Reading a nanobody interface, one substitution at a time

The target is a transcriptional regulator from Pseudomonadota, possibly one domain of a longer protein.

Target sequence: MLEEALDAFVNNDLETGKLLLRDYANANVGFETLGEQLHKSPKSLMRMLSVEGNPRVDNLFAVVSQLKAREGVSLSVRASAGPR

Starting nanobody sequence: QVQLQESGGGLVQAGGSLRLSCAASGITTNKYIMAWYRQTPGKQRERIAIILLEDFPGYVDSVKGRFTISRDDAKNTMYLQMNSLIPEDTAVYYCNLMITEGNENVEFWGRGTQVTVSS

Predicted complex (target, then binder):
């Protein structure tokens, strides 16, 4: 689950966090599809989440955001916003 | 320049609740990771919660179920709701923000706010 990856990152276990994200992406969407959605090559995404990868925060944010959206969770949680 | 300001700390009795806030200024993106750390006397500062999106948090086991991290991107503010507090939660709590600048991740820290839980 994606939550387990976040918990690993909290525990300063970067390698486990990256592994869990990689495994989740493979099991649920695949890197080809994820790459199309993020406009990044599948190889670049796989390298970022590899043992040797050091993900930039903006790239990690984009990957997590896309994986979270595909869980189908966020669309029903919109709070009413005041006028802008 | 990014600046972080914590608030909401104080003295509370065991079983009580506190809500910490961290207001960030000088940020030009919402693509950042925020975290709460705490430090007890004689120990290293430890990360206890992180949040990537408005609804995607992570926690260490010792606070899971009792603490809730949240963020309001419109205000660039993160919160930590702390319930069912115990004396072992006594610590200085620090706000942390990480963003990408160029090719590197860069961290920013608040000054910390004291939380004291009395028995």
């Amino acid at each position: 689950m994606l939550e387990e990856a976040l918990d690993a990152f909290v525990n300063n276990d970067l390698e486990t966090g990256k592994l869990l994200l990689r495994d989740y992406a493979n099991a649920n969407v695949g890197f080809e599809t994820l790459g199309e959605q993020l406009h990044k090559s599948p190889k670049s995404l796989m390298r970022m989440l590899s043992v040797e990868g050091n993900p930039r925060v903006d790239n990690l944010f984009a990957v997590v955001s896309q994986l979270k959206a595909r869980e189908g969770v966020s669309l029903s949680v919109r709070a009413s916003a005041g006028p802008r | 320049q990014v600046q972080l300001q914590e608030s909401g700390g104080g003295l509370v009795q065991a079983g009580g609740s506190l809500r910490l806030s961290c207001a960030a200024s000088g940020i030009t993106t919402n693509k950042y990771i925020m975290a709460w750390y705490r430090q007890t006397p004689g120990k290293q500062r430890e990360r206890i919660a992180i949040i990537l999106l408005e609804d995607f948090p992570g926690y260490v086991d010792s606070v899971k179920g009792r603490f809730t991290i949240s963020r309001d991107d419109a205000k660039n503010t993160m919160y930590l709701q702390m319930n069912s507090l115990i004396p072992e939660d006594t610590a200085v709590y620090y706000c942390n923000l990480m963003i990408t600048e160029g090719n590197e991740n860069v961290e920013f820290w608040g000054r910390g706010t004291q939380v004291t839980v009395s028995s």

Every structure and every binding outcome described here is computed, not measured, so each should be read as a prediction and not as a laboratory finding.

Round 1. The incumbent, meaning the best design so far, is the starting nanobody, with residues numbered sequentially along each chain. Leu53 sits in CDR2. What happens with L53I, which swaps one branched hydrophobic side chain for another?

Result: The substitution is predicted to be harmless, with no real change, and the incumbent stays. Leu53 lies against the target's Phe61, Ser65 and Lys68; Ile53 keeps Phe61 and Lys68 but loses Ser65. The two side chains are equal in size and equally greasy, which probably explains the tie.

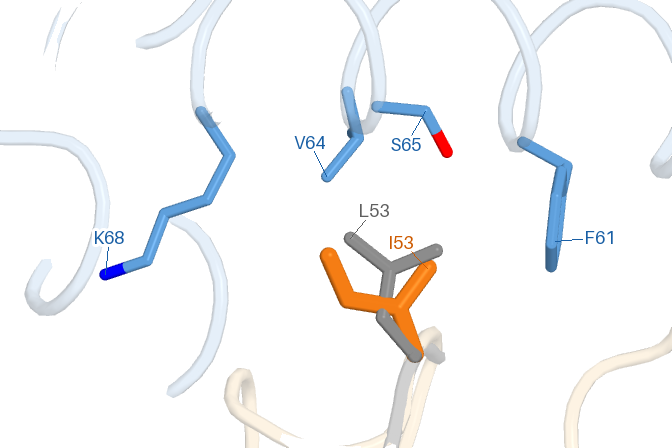
Close-up of L53I, with the old side chain gray, the new one orange and the target's Phe61, Val64, Ser65 and Lys68 blue. Throughout, dashed lines are the polar contacts of just the one model drawn; the description keeps to bonds found in a majority of the models.

Round 2. Asp55 is in CDR2 and Gly102 in CDR3. Does D55V + G102E help or hurt?

Result: The pair makes a poorer predicted binder, and the incumbent stays. Asp55 forms a salt bridge with the target's Lys68, while Gly102 only grazes Arg56. The new contacts could not be modelled reliably. Valine has no charge to offer Lys68, a likely part of the loss, though the two substitutions were not separated.

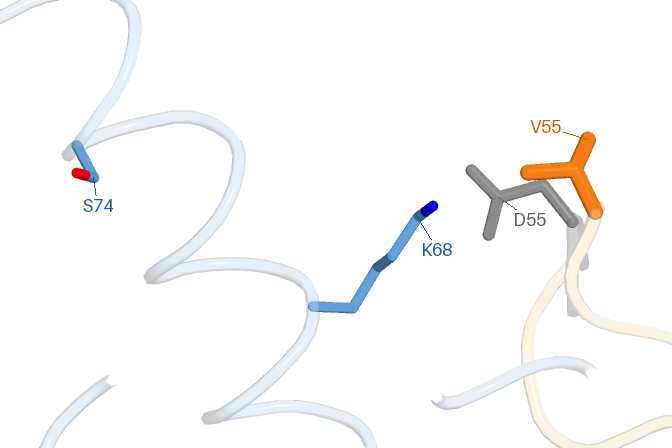
Close-up of D55V, with the target's Lys68 and Ser74.

Round 3. Ile50 and Gly58 both belong to CDR2. How does I50H + G58M compare with the incumbent?

Result: It is expected to be a weaker binder, so nothing is carried forward. Ile50 sits against the target's Leu6 and Val10, and Gly58 lightly touches Leu6, Asp7 and Val10. No trustworthy placement exists for either new residue. Histidine is more polar than isoleucine and may suit this greasy patch less well, but the methionine could equally be to blame.

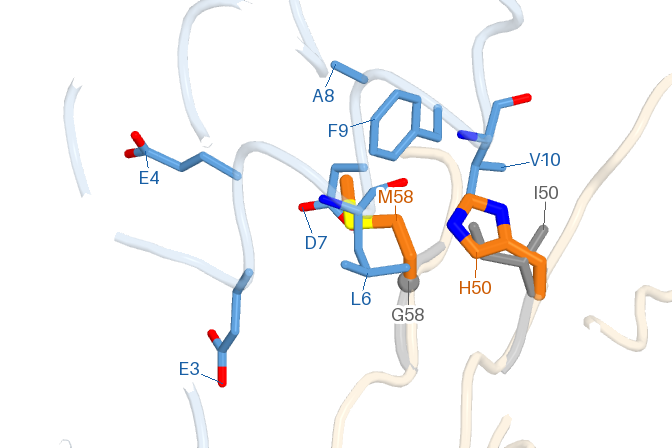
Close-up of I50H and G58M laid onto the earlier design's pose, with the target's Glu3, Glu4, Leu6, Asp7, Ala8, Phe9 and Val10.

Round 4. This round changes two CDR2 residues and one in CDR3: D55E + Y59R + I99L. What should we expect?

Result: The triple substitution is predicted to impair binding, and the incumbent stays. Before it, Asp55 pairs with the target's Lys68, the backbone of Tyr59 hydrogen-bonds to Asp7, and Ile99 brushes Val57. How the replacements sit is unclear. Glutamate keeps the negative charge of aspartate, so loss of charge at 55 cannot be the reason; the contacts do not show which change matters.

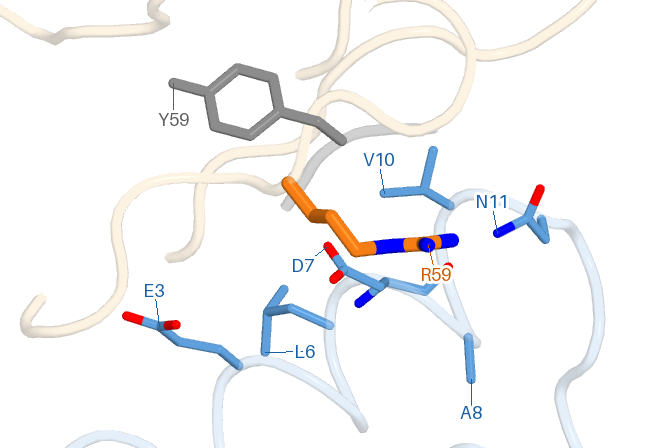
Close-up of Y59R laid onto the earlier design's pose, with the target's Glu3, Leu6, Asp7, Ala8, Val10 and Asn11.

Round 5. Two CDR2 positions change in F56I + G58Q. Is a smaller hydrophobic residue at 56, with a longer polar one at 58, an improvement?

Result: Together they are predicted to be harmful, and the incumbent stays. Phe56 reaches the target's Leu2, Glu3, Leu6, Val64 and Lys68, and Gly58 skims Leu6, Asp7 and Val10. The model gives no dependable view of the new side chains. Glutamine is much bulkier than glycine and may crowd a close approach, but the effect of F56I cannot be told apart from it.

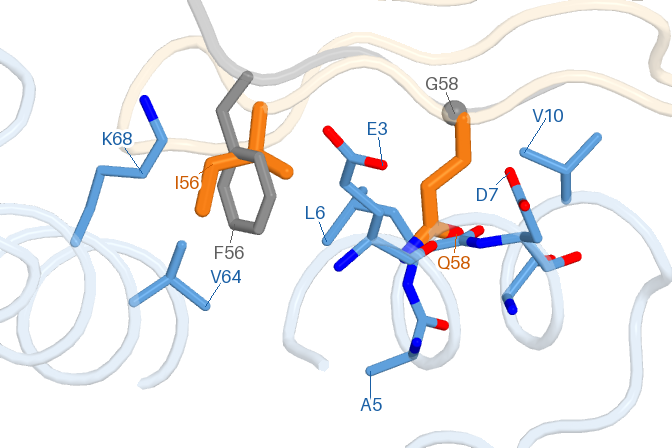
Close-up of F56I and G58Q laid onto the earlier design's pose, with the target's Glu3, Ala5, Leu6, Asp7, Phe9, Val10, Val64 and Lys68.

Round 6. Tyr32 lies in CDR1 and Leu52 in CDR2. Does Y32N + L52V gain or lose?

Result: This is a better predicted binder and becomes the incumbent. Residue 32 lightly touches the target's Val57 and Phe61 both before and after. Leu52 meets Val64, whereas Val52 meets Phe61 as well. Elsewhere, the binder's Lys31 now lies against Asp58, while Asn105 loses its hydrogen bond to the backbone of Pro55. The added hydrophobic contact at 52 may contribute, but the pair shares the credit.

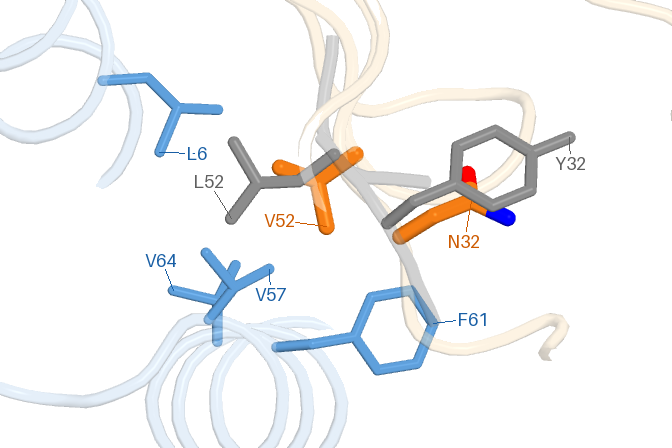
Close-up of Y32N and L52V, with the target's Leu6, Val57, Phe61 and Val64.

Round 7. From the new incumbent, D55S changes CDR2 and T100V changes CDR3. What does D55S + T100V do?

Result: The pair is predicted to be strongly harmful, and the incumbent stays. Asp55 now makes only slight contact with the target's Lys68. Thr100 does more: it lies against Arg56 and Asp58, and its side chain hydrogen-bonds to the backbone of Val57 and Asp58. The new arrangement is uncertain. Valine is close to threonine in size but cannot form those hydrogen bonds, a plausible reason for much of the drop, though D55S came with it.

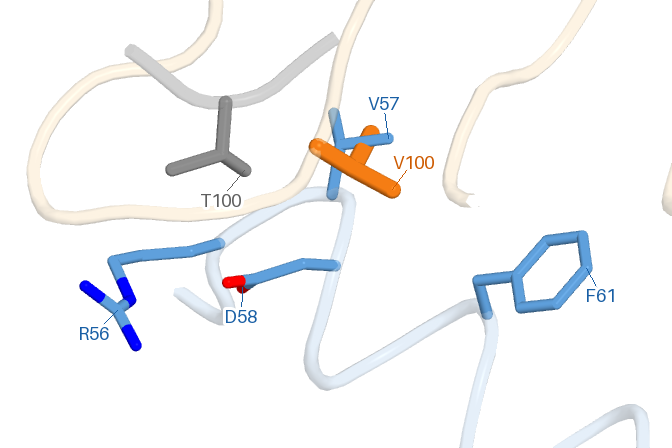
Close-up of T100V laid onto the earlier design's pose, with the target's Arg56, Val57, Asp58 and Phe61.

Round 8. Met98 is in CDR3. Can M98Y, a single substitution to a large aromatic residue, do better?

Result: It is expected to be a much weaker binder, and the incumbent stays. Met98 has only a light contact with the target's Val57, and the position of Tyr98 is not predicted with confidence. So slight a contact does not account for so large a loss. Tyrosine's rigid, bulky ring may simply not fit here.

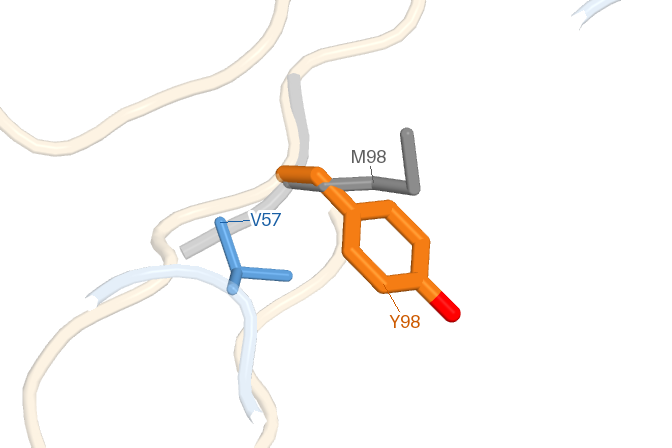
Close-up of M98Y laid onto the earlier design's pose, with the target's Val57.

Round 9. Both substitutions in L53P + P57F fall in CDR2, one bringing in a proline and the other removing one. How does the design fare?

Result: Binding is predicted to be badly impaired, and the incumbent stays. Leu53 lies against the target's Phe61 and Ser65; Pro57 just reaches Leu6. Neither replacement has a settled modelled position. Proline restricts the backbone, so L53P may disturb the loop's shape, but P57F may matter too.

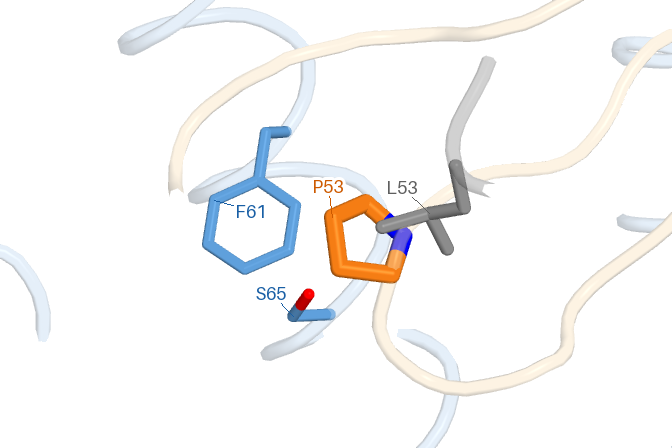
Close-up of L53P, with the target's Phe61 and Ser65.

Round 10. Position 56 in CDR2 is changed again, this time alone. Is F56L better or worse than the incumbent's phenylalanine?

Result: F56L is predicted to improve binding, and it is carried forward. Phe56 touches the target's Leu2, Glu3, Leu6, Val64 and Lys68; Leu56 keeps all of these except Lys68. The contact list alone does not explain a gain. Leucine is smaller and more flexible than phenylalanine yet still hydrophobic, so it may settle more easily among Leu2, Leu6 and Val64.

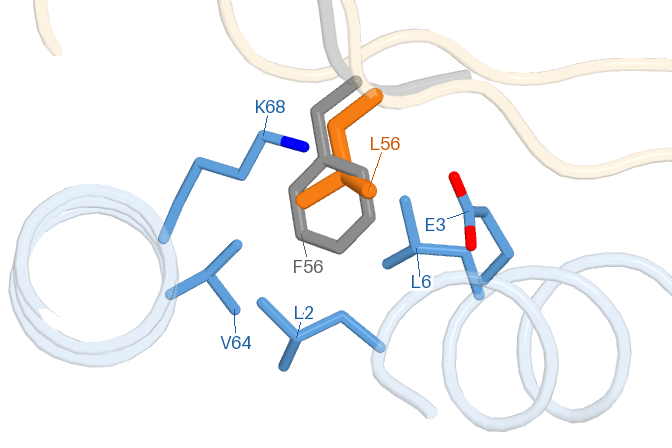
Close-up of F56L, with the target's Leu2, Glu3, Leu6, Val64 and Lys68.

Round 11. Asn32, in CDR1, and Asn105, in CDR3, both lose their polar side chains in N32A + N105G. What follows?

Result: The double substitution makes a far poorer predicted binder, and the incumbent stays. Asn32 grazes the target's Val57 and Phe61. Asn105 lies against Arg56 and Val57, and its side chain hydrogen-bonds to the backbone of Val57. The altered contacts are not resolved. Glycine has no side chain to make that bond, which probably costs something, although N32A is not ruled out.

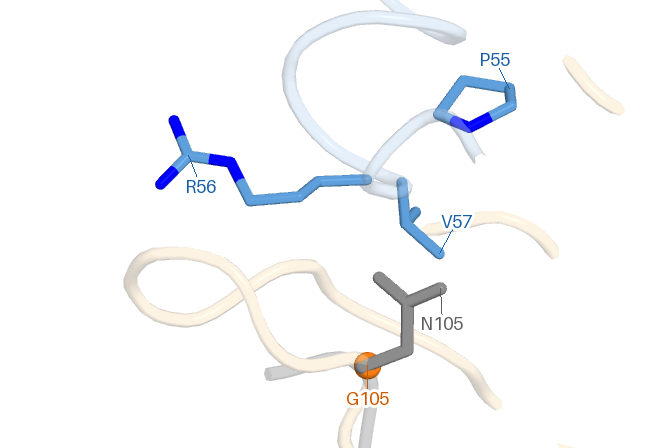
Close-up of N105G laid onto the earlier design's pose, with the target's Pro55, Arg56 and Val57.

Round 12. Three CDR2 residues change at once: I50L + V52I + Y59G. Does this reshaping help?

Result: The trio is expected to be a stronger binder and becomes the incumbent. Ile50 meets the target's Leu6 and Val10, and Leu50 adds Phe9. Residue 52 keeps Leu6, Phe61 and Val64. The hydrogen bond from residue 59 to Asp7 survives because it comes from the binder's backbone, not from the lost tyrosine ring. Elsewhere, Arg47 gains a hydrogen bond to the backbone of Val10, Leu53 reaches Val64, and Asp55 lies against Lys68. Fuller hydrophobic contact may explain the gain, but no single change can claim it.

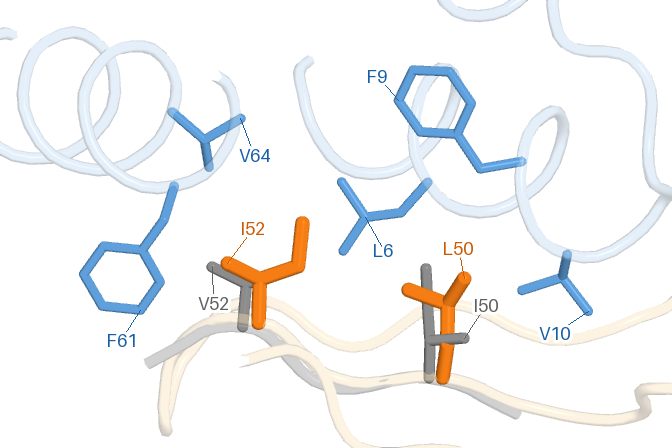
Close-up of I50L and V52I, with the target's Leu6, Phe9, Val10, Phe61 and Val64.

Round 13. Two neighbours in CDR3 change in I99Y + T100N. Is asparagine, also polar, an adequate stand-in for threonine?

Result: The combination is predicted to be very harmful, and the incumbent stays. Ile99 only brushes the target's Val57. Thr100 lies against Arg56 and Asp58, and hydrogen-bonds to the backbone of Val57 and Asp58 and also to Asp58 itself. The replacements have no reliable modelled pose. Asparagine can hydrogen-bond but is larger than threonine, so polarity alone may not be enough; I99Y, also a big change, could be responsible instead.

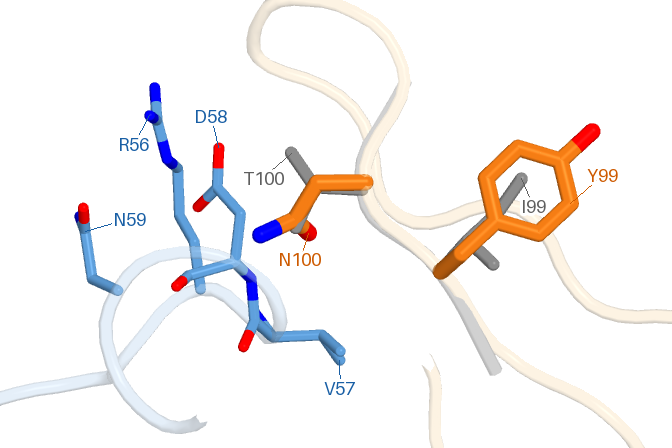
Close-up of I99Y and T100N laid onto the earlier design's pose, with the target's Arg56, Val57, Asp58 and Asn59.

Round 14. P57A trims CDR2 while N105D puts a negative charge in CDR3. Where does P57A + N105D land?

Result: It is a better predicted binder and becomes the incumbent. Residue 57 touches the target's Glu3 and Leu6 lightly before and after. Asn105 hydrogen-bonds to the backbone of Pro55 and Val57; Asp105 keeps only the Val57 bond, and still lies against Arg56 and Val57. Leu53 loses Val64 and Asp55 loses Lys68, so the gain does not come from more contacts. Aspartate's negative charge beside the positive Arg56 may help, though P57A shares the credit.

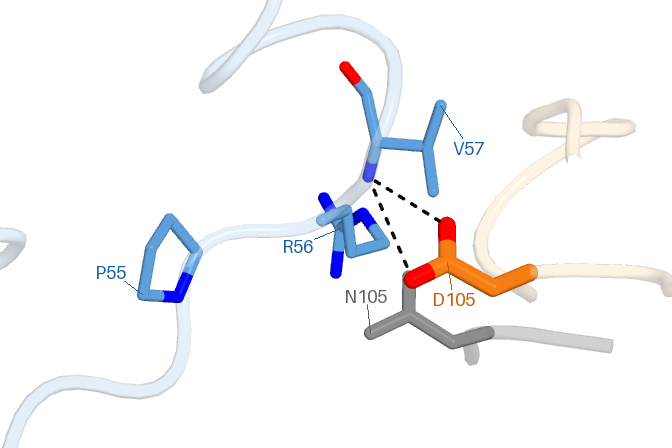
Close-up of N105D, with the target's Pro55, Arg56 and Val57.

Round 15. CDR2 receives an aromatic ring and CDR3 loses its new acid in L53F + D105A. What is the outcome?

Result: Predicted binding falls sharply, and the incumbent stays. Leu53 lies against the target's Phe61, Ser65 and Lys68, while Asp105 meets Arg56 and Val57 and hydrogen-bonds to the backbone of Val57. The new contacts remain unclear. Alanine can offer neither the charge nor the hydrogen bond, a likely cost, but L53F may add its own.

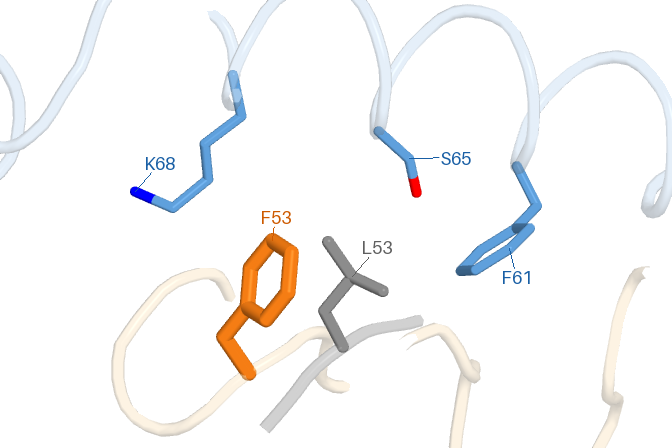
Close-up of L53F, with the target's Phe61, Ser65 and Lys68.

Round 16. Gly58 in CDR2 is changed by itself. Can the site accept G58D?

Result: This single substitution is predicted to be severely harmful, and the incumbent stays. Gly58 lightly touches the target's Leu6, Asp7 and Val10, and Asp58 of the binder cannot be placed with confidence. It would bring a negative charge close to the target's own negative Asp7, so repulsion is a reasonable inference.

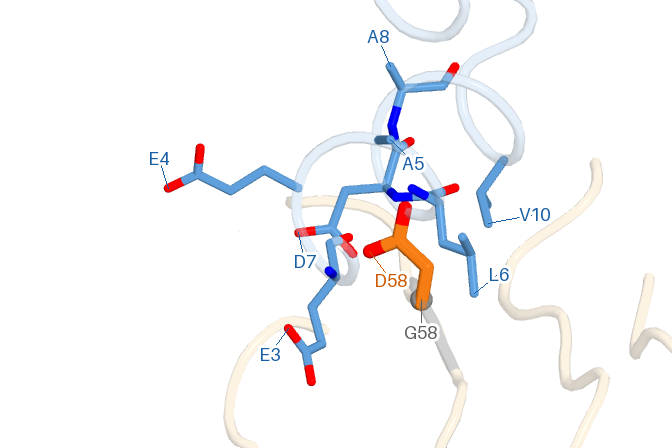
Close-up of G58D laid onto the earlier design's pose, with the target's Glu3, Glu4, Ala5, Leu6, Asp7, Ala8 and Val10.

Round 17. Two CDR2 residues change in L56S + G59V. Does the incumbent tolerate a small polar residue at 56 and a branched one at 59?

Result: The pair is expected to be a much weaker binder, and the incumbent stays. Leu56 lies against the target's Leu2, Glu3, Leu6 and Val64, and the backbone of Gly59 hydrogen-bonds to Asp7. What replaces these contacts is not known. Serine is too small and polar to replace leucine's greasy contact, which probably hurts, though G59V is not cleared.

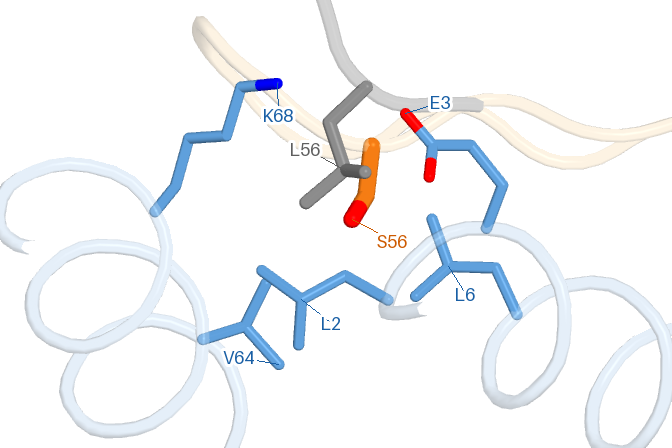
Close-up of L56S laid onto the earlier design's pose, with the target's Leu2, Glu3, Leu6, Val64 and Lys68.

The overall best is therefore the incumbent from round 14. It differs from the start by Y32N + I50L + L52I + F56L + P57A + Y59G + N105D and is predicted to be a far stronger binder, with moderate confidence in its modelled interface.

Final nanobody sequence: QVQLQESGGGLVQAGGSLRLSCAASGITTNKNIMAWYRQTPGKQRERIALIILEDLAGGVDSVKGRFTISRDDAKNTMYLQMNSLIPEDTAVYYCNLMITEGNEDVEFWGRGTQVTVSS

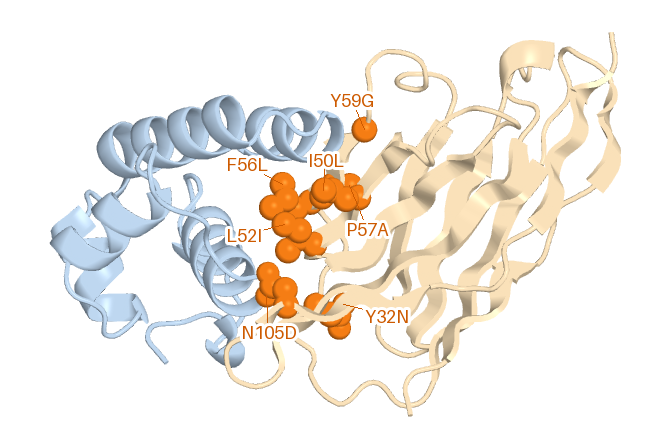
The whole final complex, with the target pale blue, the binder pale orange and the side chains that differ from the start shown as orange spheres.

What does this target want from a binder? The predictions favor a hydrophobic CDR2 set against the target's Leu2, Leu6, Phe9, Val10, Phe61 and Val64. Leucine suits position 50, and valine or isoleucine suits 52, though each arrived with other changes. Leucine or isoleucine serves at 53. At 56 leucine beats phenylalanine on its own evidence, while serine and isoleucine appear only in losing pairs.

Position 58 is best left as glycine: aspartate alone is costly there, and methionine and glutamine sit in losing combinations. Position 59 contributes through its backbone, so glycine can serve, while arginine and valine appear only in designs that lose.

In CDR3, the predictions favor Thr100 for its hydrogen bonds near Val57 and Asp58, and a side chain at 105 that can hydrogen-bond to the backbone of Val57, with aspartate a promising choice beside Arg56. Met98 should not become tyrosine. Asp55 is worth keeping, but cautiously: its replacements all lost in company, and its contact with Lys68 comes and goes. Lys64, which forms a salt bridge with the target's Asp7, and Arg47, which hydrogen-bonds to the backbone of Phe9 and Val10, were never varied, so their importance is inferred from contacts alone.